The surface this nanobody covers on an acyl-CoA thioesterase from Alphaproteobacteria is part strand and part loop. The strands present mostly hydrophobic side chains, while the loops mix arginines and an aspartate with prolines and other nonpolar residues.

The target sequence: MNAPLISQRPRAGCFSTPIFPAQANHYGTLFAGEALSLMSRAAVLAAAEHAAGDVVMAACSGITFKAPVRVGDVLHLSARVVRSGRASLTVHVEGCAGALGRQETSPVLDGLFQMVAVDADGRPRPISLKGSSHREVA

The starting nanobody: EVQLVESGGGLVQAGGSLGLSCSASGLTFSIQFIGWYRQAPGKQREFVARINPLGQTFYADTVKGRFTISRDNAKNTVYLQMNSLKPEDTAVYYCSSIDIDLDEYWGQGTLVTVSS

Predicted complex (target, then binder):
């Protein structure tokens, strides 16, 4: 009897979604703005897990739409933290897509997202400061 | 040299409105997290509002719905529109700037007095 795979949690910022008609132009191609929105969600999830709290996006760069993504495709997004500063994170987001029910995928999206760890008031906060008491407002 | 200069403070009656501005120089304004704080006599400085580089806004519960923060990157200026003012809003209002390296700068403050 095999243990169900659902007991394994995927890494934050890694998810898959089908592409629906509402996300696409009349040729059935995913809008660039919608692709950026999905990539941003992946970046937030990876950054929030790494920073153990709230994050905001400050910038993105190097955004590449390598190939069209079509209605009926499944888009697989993968985000990972590739650099960590005092309050900032650089998250690399990659996307690949393929037809629903097919195993073959090809690269379609790539980009870098500059994320900032913040407190409840939206103020940049240090990452990995478990046990620190020094958060001062002058 | 970094400078933050607040303006627009003054005397206003309860229920009135007042607009503050904060002009910044000597820093890369577009990447700053700009905030307003206030300090009433005998009290600790408290958070009022913040606006981040992408224009997301944050407010203290005591000012939500009455105060609005905005920024104009072309003028290196942040604004705080204060409506429905109450006597408990009386304070010195300070502009602050903090970046992703946690370097923080403060203005000298502008006095707001709300008379009952």
């Amino acid at each position: 009897m095999n243990a169900p795979l659902i007991s394994q949690r995927p890494r934050a910022g890694c998810f898959s979604t089908p592409i629906f008609p509402a996300q696409a132009n009349h040729y059935g191609t995913l809008f660039a703005g919608e692709a950026l929105s999905l990539m941003s969600r992946a970046a937030v999830l990876a950054a929030a897990e790494h920073a153990a709290g709230d994050v905001v996006m400050a910038a993105c760069s190097g955004i590449t739409f390598k190939a069209p993504v079509r209605v009926g495709d499944v888009l697989h997004l993968s985000a990972r933290v590739v650099r960590s500063g005092r309050a900032s994170l650089t998250v690399h987001v990659e996307g690949c897509a393929g037809a629903l029910g097919r195993q073959e995928t090809s690269p379609v999206l790539d980009g870098l997202f500059q994320m900032v760890a913040v407190d409840a008031d939206g103020r940049p906060r240090p990452i990995s400061l478990k046990g620190s008491s020094h958060r001062e407002v002058a | 040299e970094v400078q933050l200069v607040e303006s627009g403070g003054g005397l206003v009656q309860a229920g009135g409105s007042l607009g503050l501005s904060c002009s910044a120089s000597g820093l890369t304004f577009s990447i700053q997290f700009i905030g307003w704080y206030r300090q009433a006599p005998g009290k600790q400085r408290e958070f009022v509002a913040r606006i981040n580089p992408l224009g997301q806004t944050f407010y203290a519960d005591t000012v939500k719905g009455r105060f609005t923060i905005s920024r104009d990157n072309a003028k290196n200026t942040v604004y705080l529109q204060m409506n429905s003012l109450k006597p408990e809003d009386t304070a010195v209002y300070y502009c602050s700037s903090i970046d992703i390296d946690l370097d923080e700068y403060w203005g000298q403050g502008t006095l707001v007095t709300v008379s009952s």

Every structure here is predicted, and every binding outcome is computed from those structures rather than measured. Residues are numbered sequentially along each chain, not by an antibody scheme. Each variant mutates the nanobody and is compared with the parent sequence, the best design so far.

## Asparagine at 102

What does L102->N do in CDR3? It is predicted to weaken binding sharply. The leucine lies against target R86, A87, P124, R125 and P126, whereas asparagine only grazes R86. New contacts elsewhere, including a salt bridge from binder D103 to target R86, do not compensate. A polar amide probably suits this proline-rich patch poorly, and leucine stays.

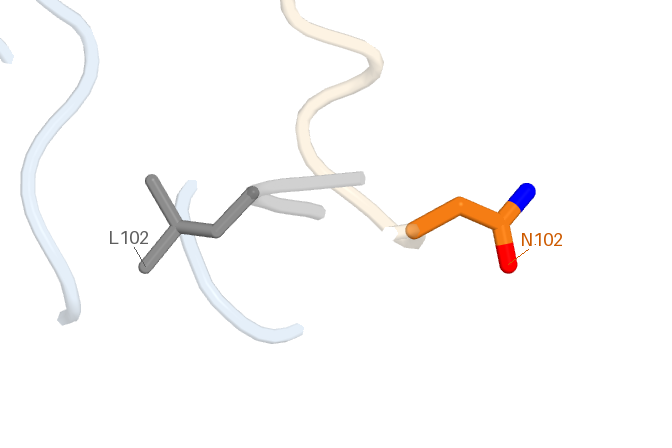
L102->N, with the old binder laid onto the new pose, the old side chain gray and the new orange; target residues, blue in close-ups, are too distant to draw. Only one of the repeated predictions is pictured each time, with dashes for its possible hydrogen bonds; some don't hold up in repeat predictions, and the text doesn't count them.

## Glutamine at 58

How does F58->Q fare in CDR2? It underperforms in silico and is dropped. Phenylalanine rests on target D121 and G122, which glutamine hardly reaches, and binder F47 loses its contact with target D121. Glycine leaves the loop's backbone exposed, and a flat ring likely covers it better than a flexible polar chain.

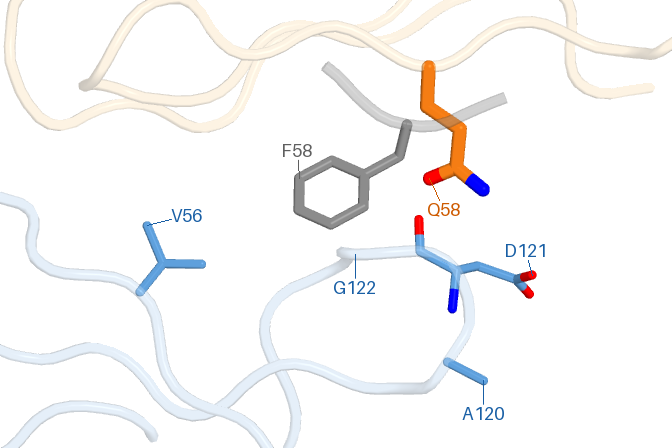
F58->Q beside target V56, A120, D121 and G122.

## Tryptophan at 58

And what about F58->W? This mutation is predicted to strengthen binding. Tryptophan keeps the contacts with target D121 and G122 and adds V56, so the larger ring appears to span loop and strand. W58 joins the parent sequence.

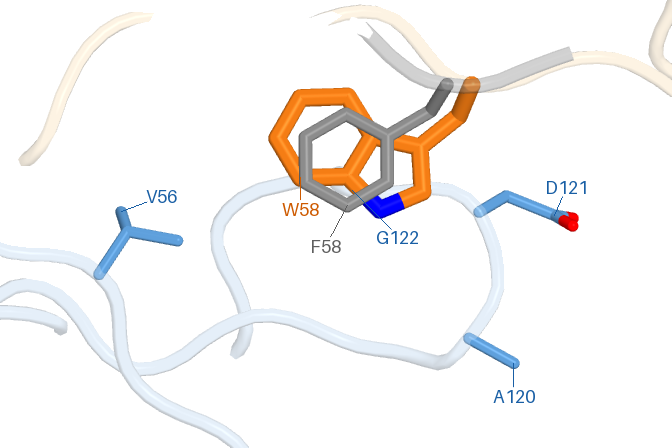
F58->W beside target V56, A120, D121 and G122.

## Positions 50, 98, 101 and 104

What comes of combining R50->T, I98->N, D101->G and E104->M? The result is a far poorer predicted binder and is discarded. In the parent sequence, R50 and the D101 backbone hydrogen-bond to target D121 and R86 respectively, I98 lies on target R123 and P124, and E104 forms a salt bridge with that arginine. The variant cannot be placed reliably on the target, and no single mutation can be blamed.

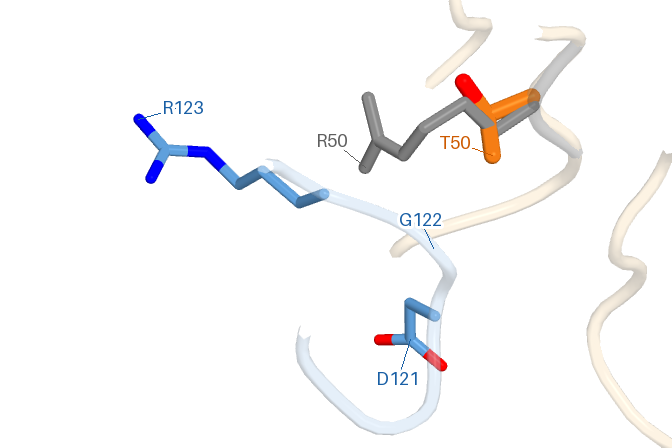
R50->T, with the variant laid onto the earlier pose, near target D121, G122 and R123.

## Positions 33, 52, 100 and 104

How do F33->K, N52->F, I100->V and E104->F work together? They are predicted to impair binding severely, and none is kept. No dependable binding orientation emerges. Lysine brings a charge where binder F33 meets the hydrophobic target residues V56, V116 and P124, and phenylalanine at 104 cannot form the salt bridge with target R123. Either could contribute.

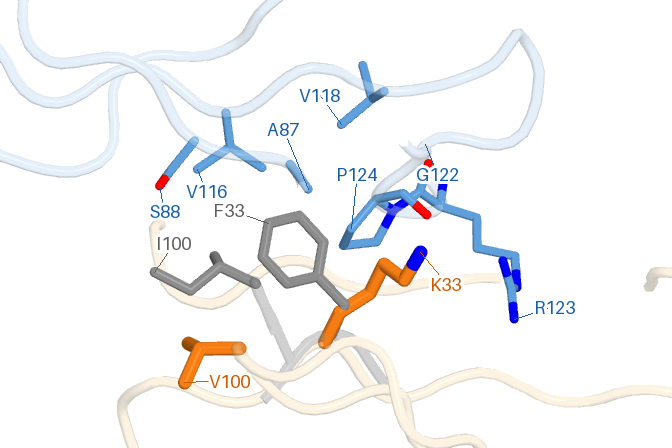
F33->K and I100->V, laid onto the earlier pose, with target A87, S88, V116, V118, G122, R123 and P124.

## Histidine at 50

What is the effect of R50->H? The variant underperforms badly in silico, so arginine stays. Binder R50 hydrogen-bonds to the backbone of target D121 and leans on G122 and R123, despite the like charge. Histidine bonds to the G122 backbone instead and still touches R123, which binder Y37 now also engages. Arginine's reach may matter more than any repulsion.

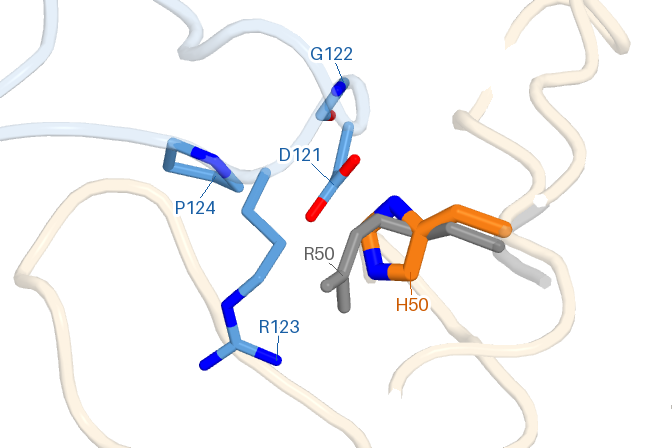
R50->H with target D121, G122, R123 and P124.

## Lysine at 28

Does T28->K in CDR1 change anything? Predicted binding stays about level. Neither side chain makes lasting contact with the target, and the parent sequence keeps its threonine.

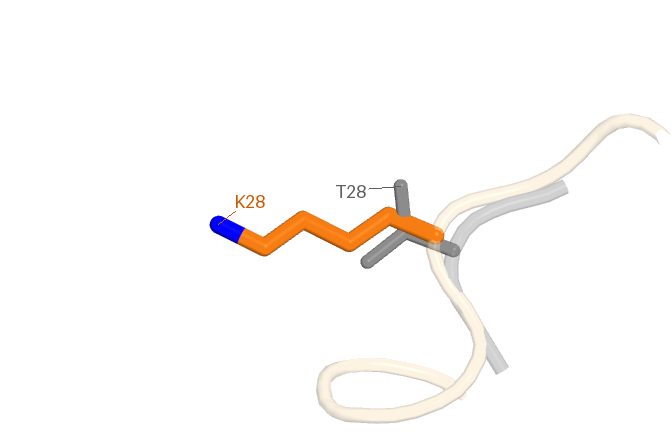
T28->K, with no target residue close enough to draw.

## Positions 33, 54, 100 and 102

What happens with F33->V, L54->F, I100->W and L102->F? Together they are predicted to weaken binding greatly, and they are set aside. All the original residues touch the target, while the variant's placement is uncertain. Shrinking binder F33 might uncover target V56, V116 and P124, and the bulkier CDR3 might crowd the interface, but these effects cannot be separated.

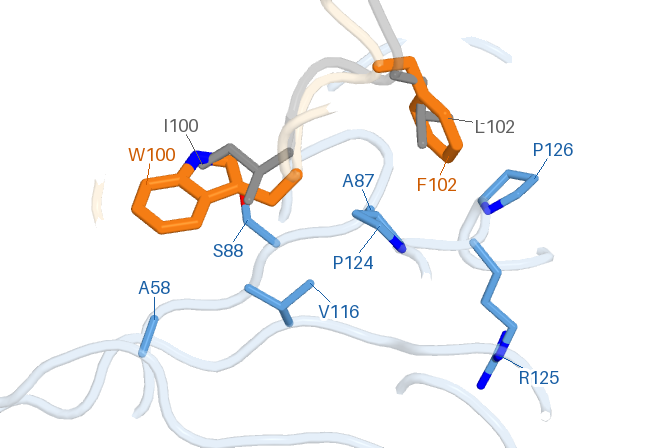
L102->F and I100->W with target A58, A87, S88, V116, P124, R125 and P126.

## Glycine at 52

Where does N52->G lead? It gives a better predicted binder and is carried forward. Asparagine only brushes target V56, and glycine makes no consistent contact. Nearby, however, binder F33, P53 and L54 gain contacts with target V118, A58 and M57 respectively. Removing the side chain may let these neighbors settle closer.

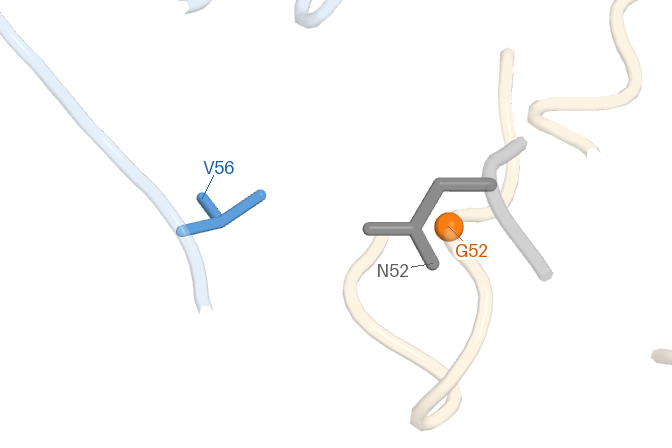
N52->G beside target V56.

## Aspartate at 31

How does I31->D in CDR1 compare? It performs much like the parent sequence in silico and is not adopted. Neither residue holds a contact with the target. A backbone hydrogen bond between binder I100 and target A87 disappears, at no evident net cost.

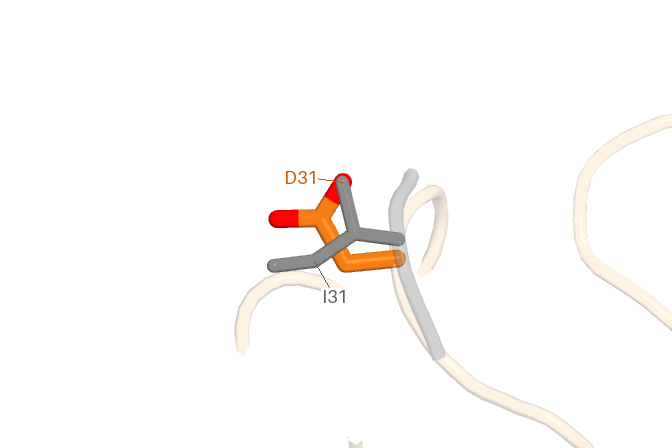
I31->D, with no target residue near enough to show.

## Position 28 again

What does T28->K do now that binder G52 is in place? Predicted binding is again essentially unchanged. Position 28 still does not engage the target, and although binder Q56 gains a contact with target V56, the parent sequence stands.

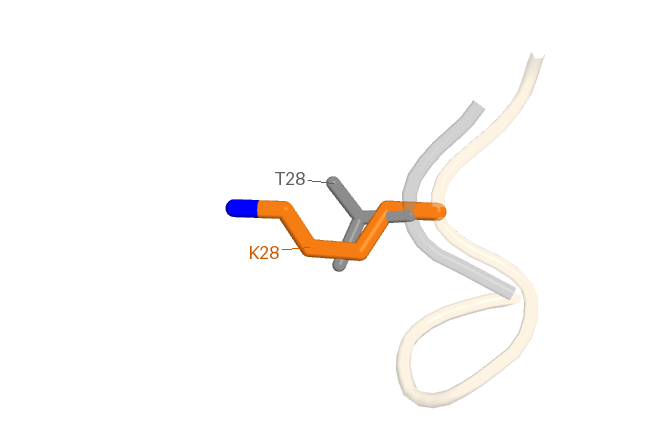
T28->K, with no target residue within drawing range.

## Positions 28, 29, 31 and 100

What follows from T28->K, F29->R, I31->D and I100->A together? This variant outperforms the parent sequence in silico and replaces it. Binder A100 keeps isoleucine's backbone hydrogen bond to target A87 and its contact with S88, and also nestles against A87 and V116, while binder L102 loses touch with A87. Binder D31 skims target A58 and V116, and positions 28 and 29 remain unengaged.

Alanine may fit more snugly, and the mutations at 28 and 31 are neutral individually. Still, neither I100->A nor F29->R is tested alone, so the credit belongs to the set.

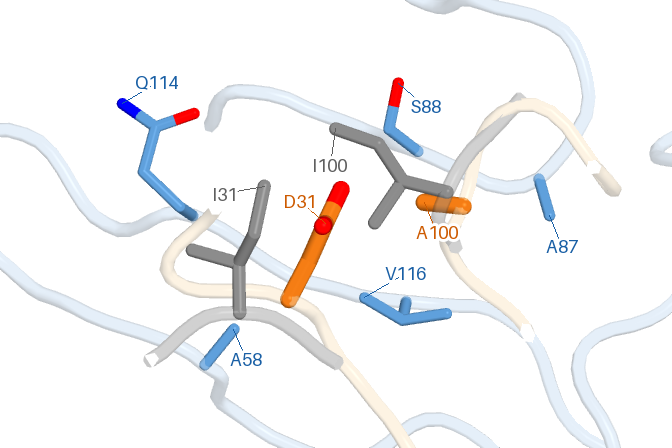
I100->A and I31->D with target A58, A87, S88, Q114 and V116.

## Phenylalanine at 30

How does S30->F play out? It leaves predicted binding about where it is, and serine stays. Serine lightly touches target A58 and A59, whereas phenylalanine sits against both and reaches Q114. The contacts do not explain why this brings no gain.

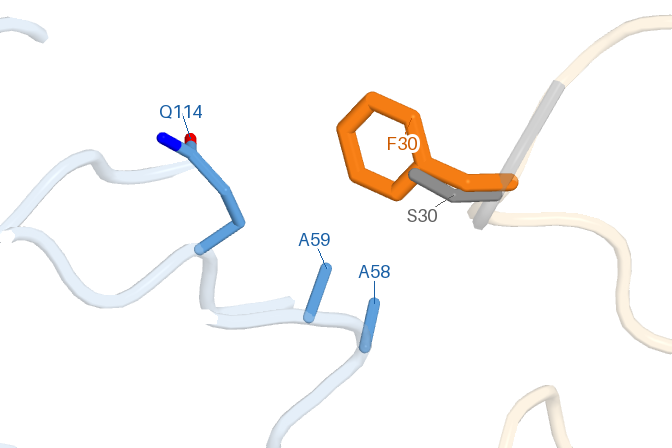
S30->F with target A58, A59 and Q114.

## Tyrosine at 33

What does the added hydroxyl of F33->Y do? It is predicted to impair binding, so phenylalanine is retained. Tyrosine still meets target V56, V116 and P124 but loses V118, and binder P53 parts from target A58. The polar group is probably hard to accommodate in this hydrophobic patch.

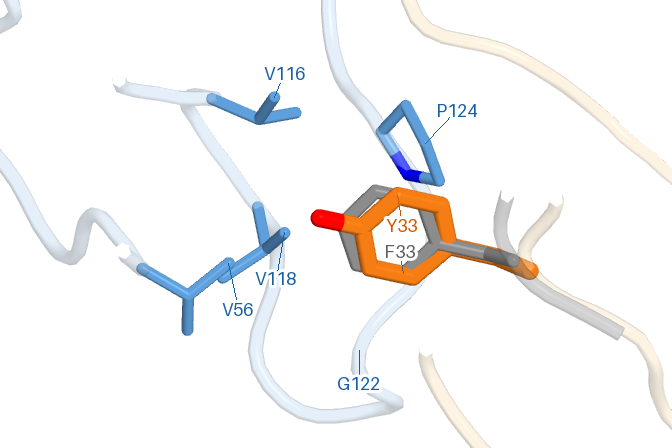
F33->Y with target V56, V116, V118, G122 and P124.

## Positions 33, 101, 102 and 104

How does the set F33->N, D101->Y, L102->F and E104->S perform? It is a much poorer predicted binder, with no trustworthy placement on the target, and is rejected. Plausible causes include losing the ring that covers target V56, V116, V118 and P124 and losing the salt bridge to target R123, though neither is isolated.

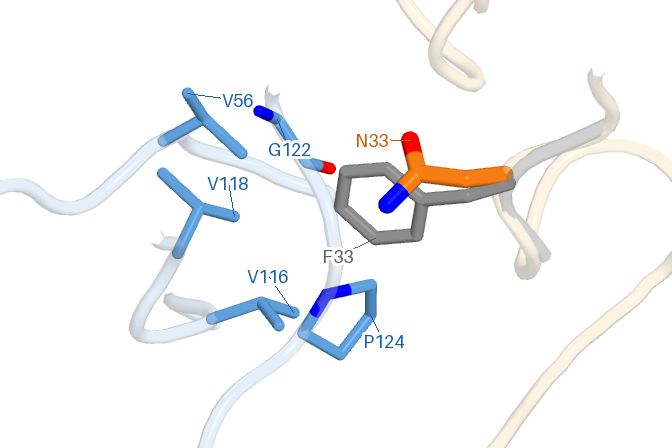
F33->N, laid onto the earlier pose, with target V56, V116, V118, G122 and P124.

## Proline at 100

What difference does A100->P make? The two designs are about even in silico, and alanine remains. Proline preserves the backbone hydrogen bond to target A87 and the contacts with S88 and V116. It no longer rests against A87, and binder L102 loses target R125, but the site seems to tolerate either compact residue.

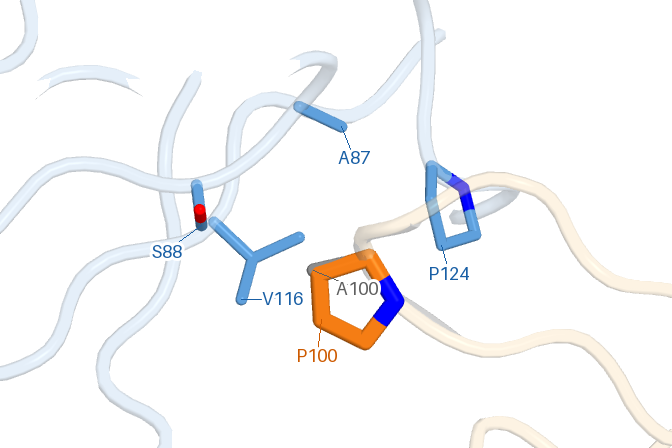
A100->P with target A87, S88, V116 and P124.

## What this target wants

The best design carries T28->K, F29->R, I31->D, N52->G, F58->W and I100->A. It is a far better predicted binder than the starting nanobody, with a confidently modelled interface.

Its sequence: EVQLVESGGGLVQAGGSLGLSCSASGLKRSDQFIGWYRQAPGKQREFVARIGPLGQTWYADTVKGRFTISRDNAKNTVYLQMNSLKPEDTAVYYCSSIDADLDEYWGQGTLVTVSS

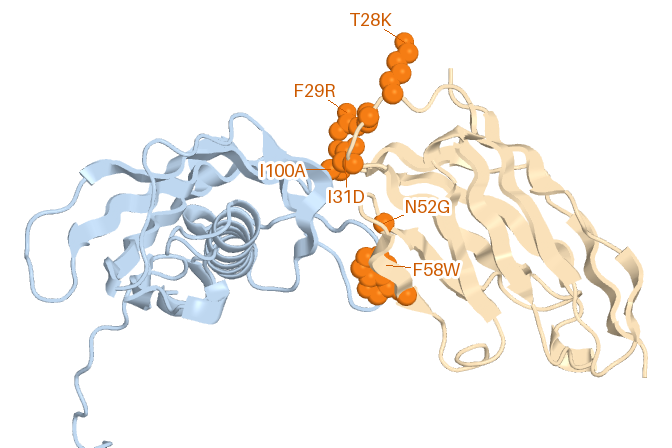
The final complex, with the target pale blue, the binder pale orange and side chains that differ from the start as orange spheres.

The predictions favor hydrophobic anchors on the binder: phenylalanine at 33 over target V56, V116, V118 and P124, tryptophan at 58 spanning target V56, D121 and G122, and leucine at 102 against target R86 and P124 to P126. They also favor arginine at 50, reaching the backbone of target D121, and glycine at 52. At 100, alanine and proline serve about equally.

Binder F47, I98, D101 and E104 add nonpolar contacts, a backbone hydrogen bond to target R86 and a salt bridge with target R123, though none is tested alone. Single mutations at binder positions 28, 30 and 31 matter little.

The predictions argue against polar replacements at 58 and 102, even an added hydroxyl at 33, histidine at 50, and changing several of the main contact residues at once.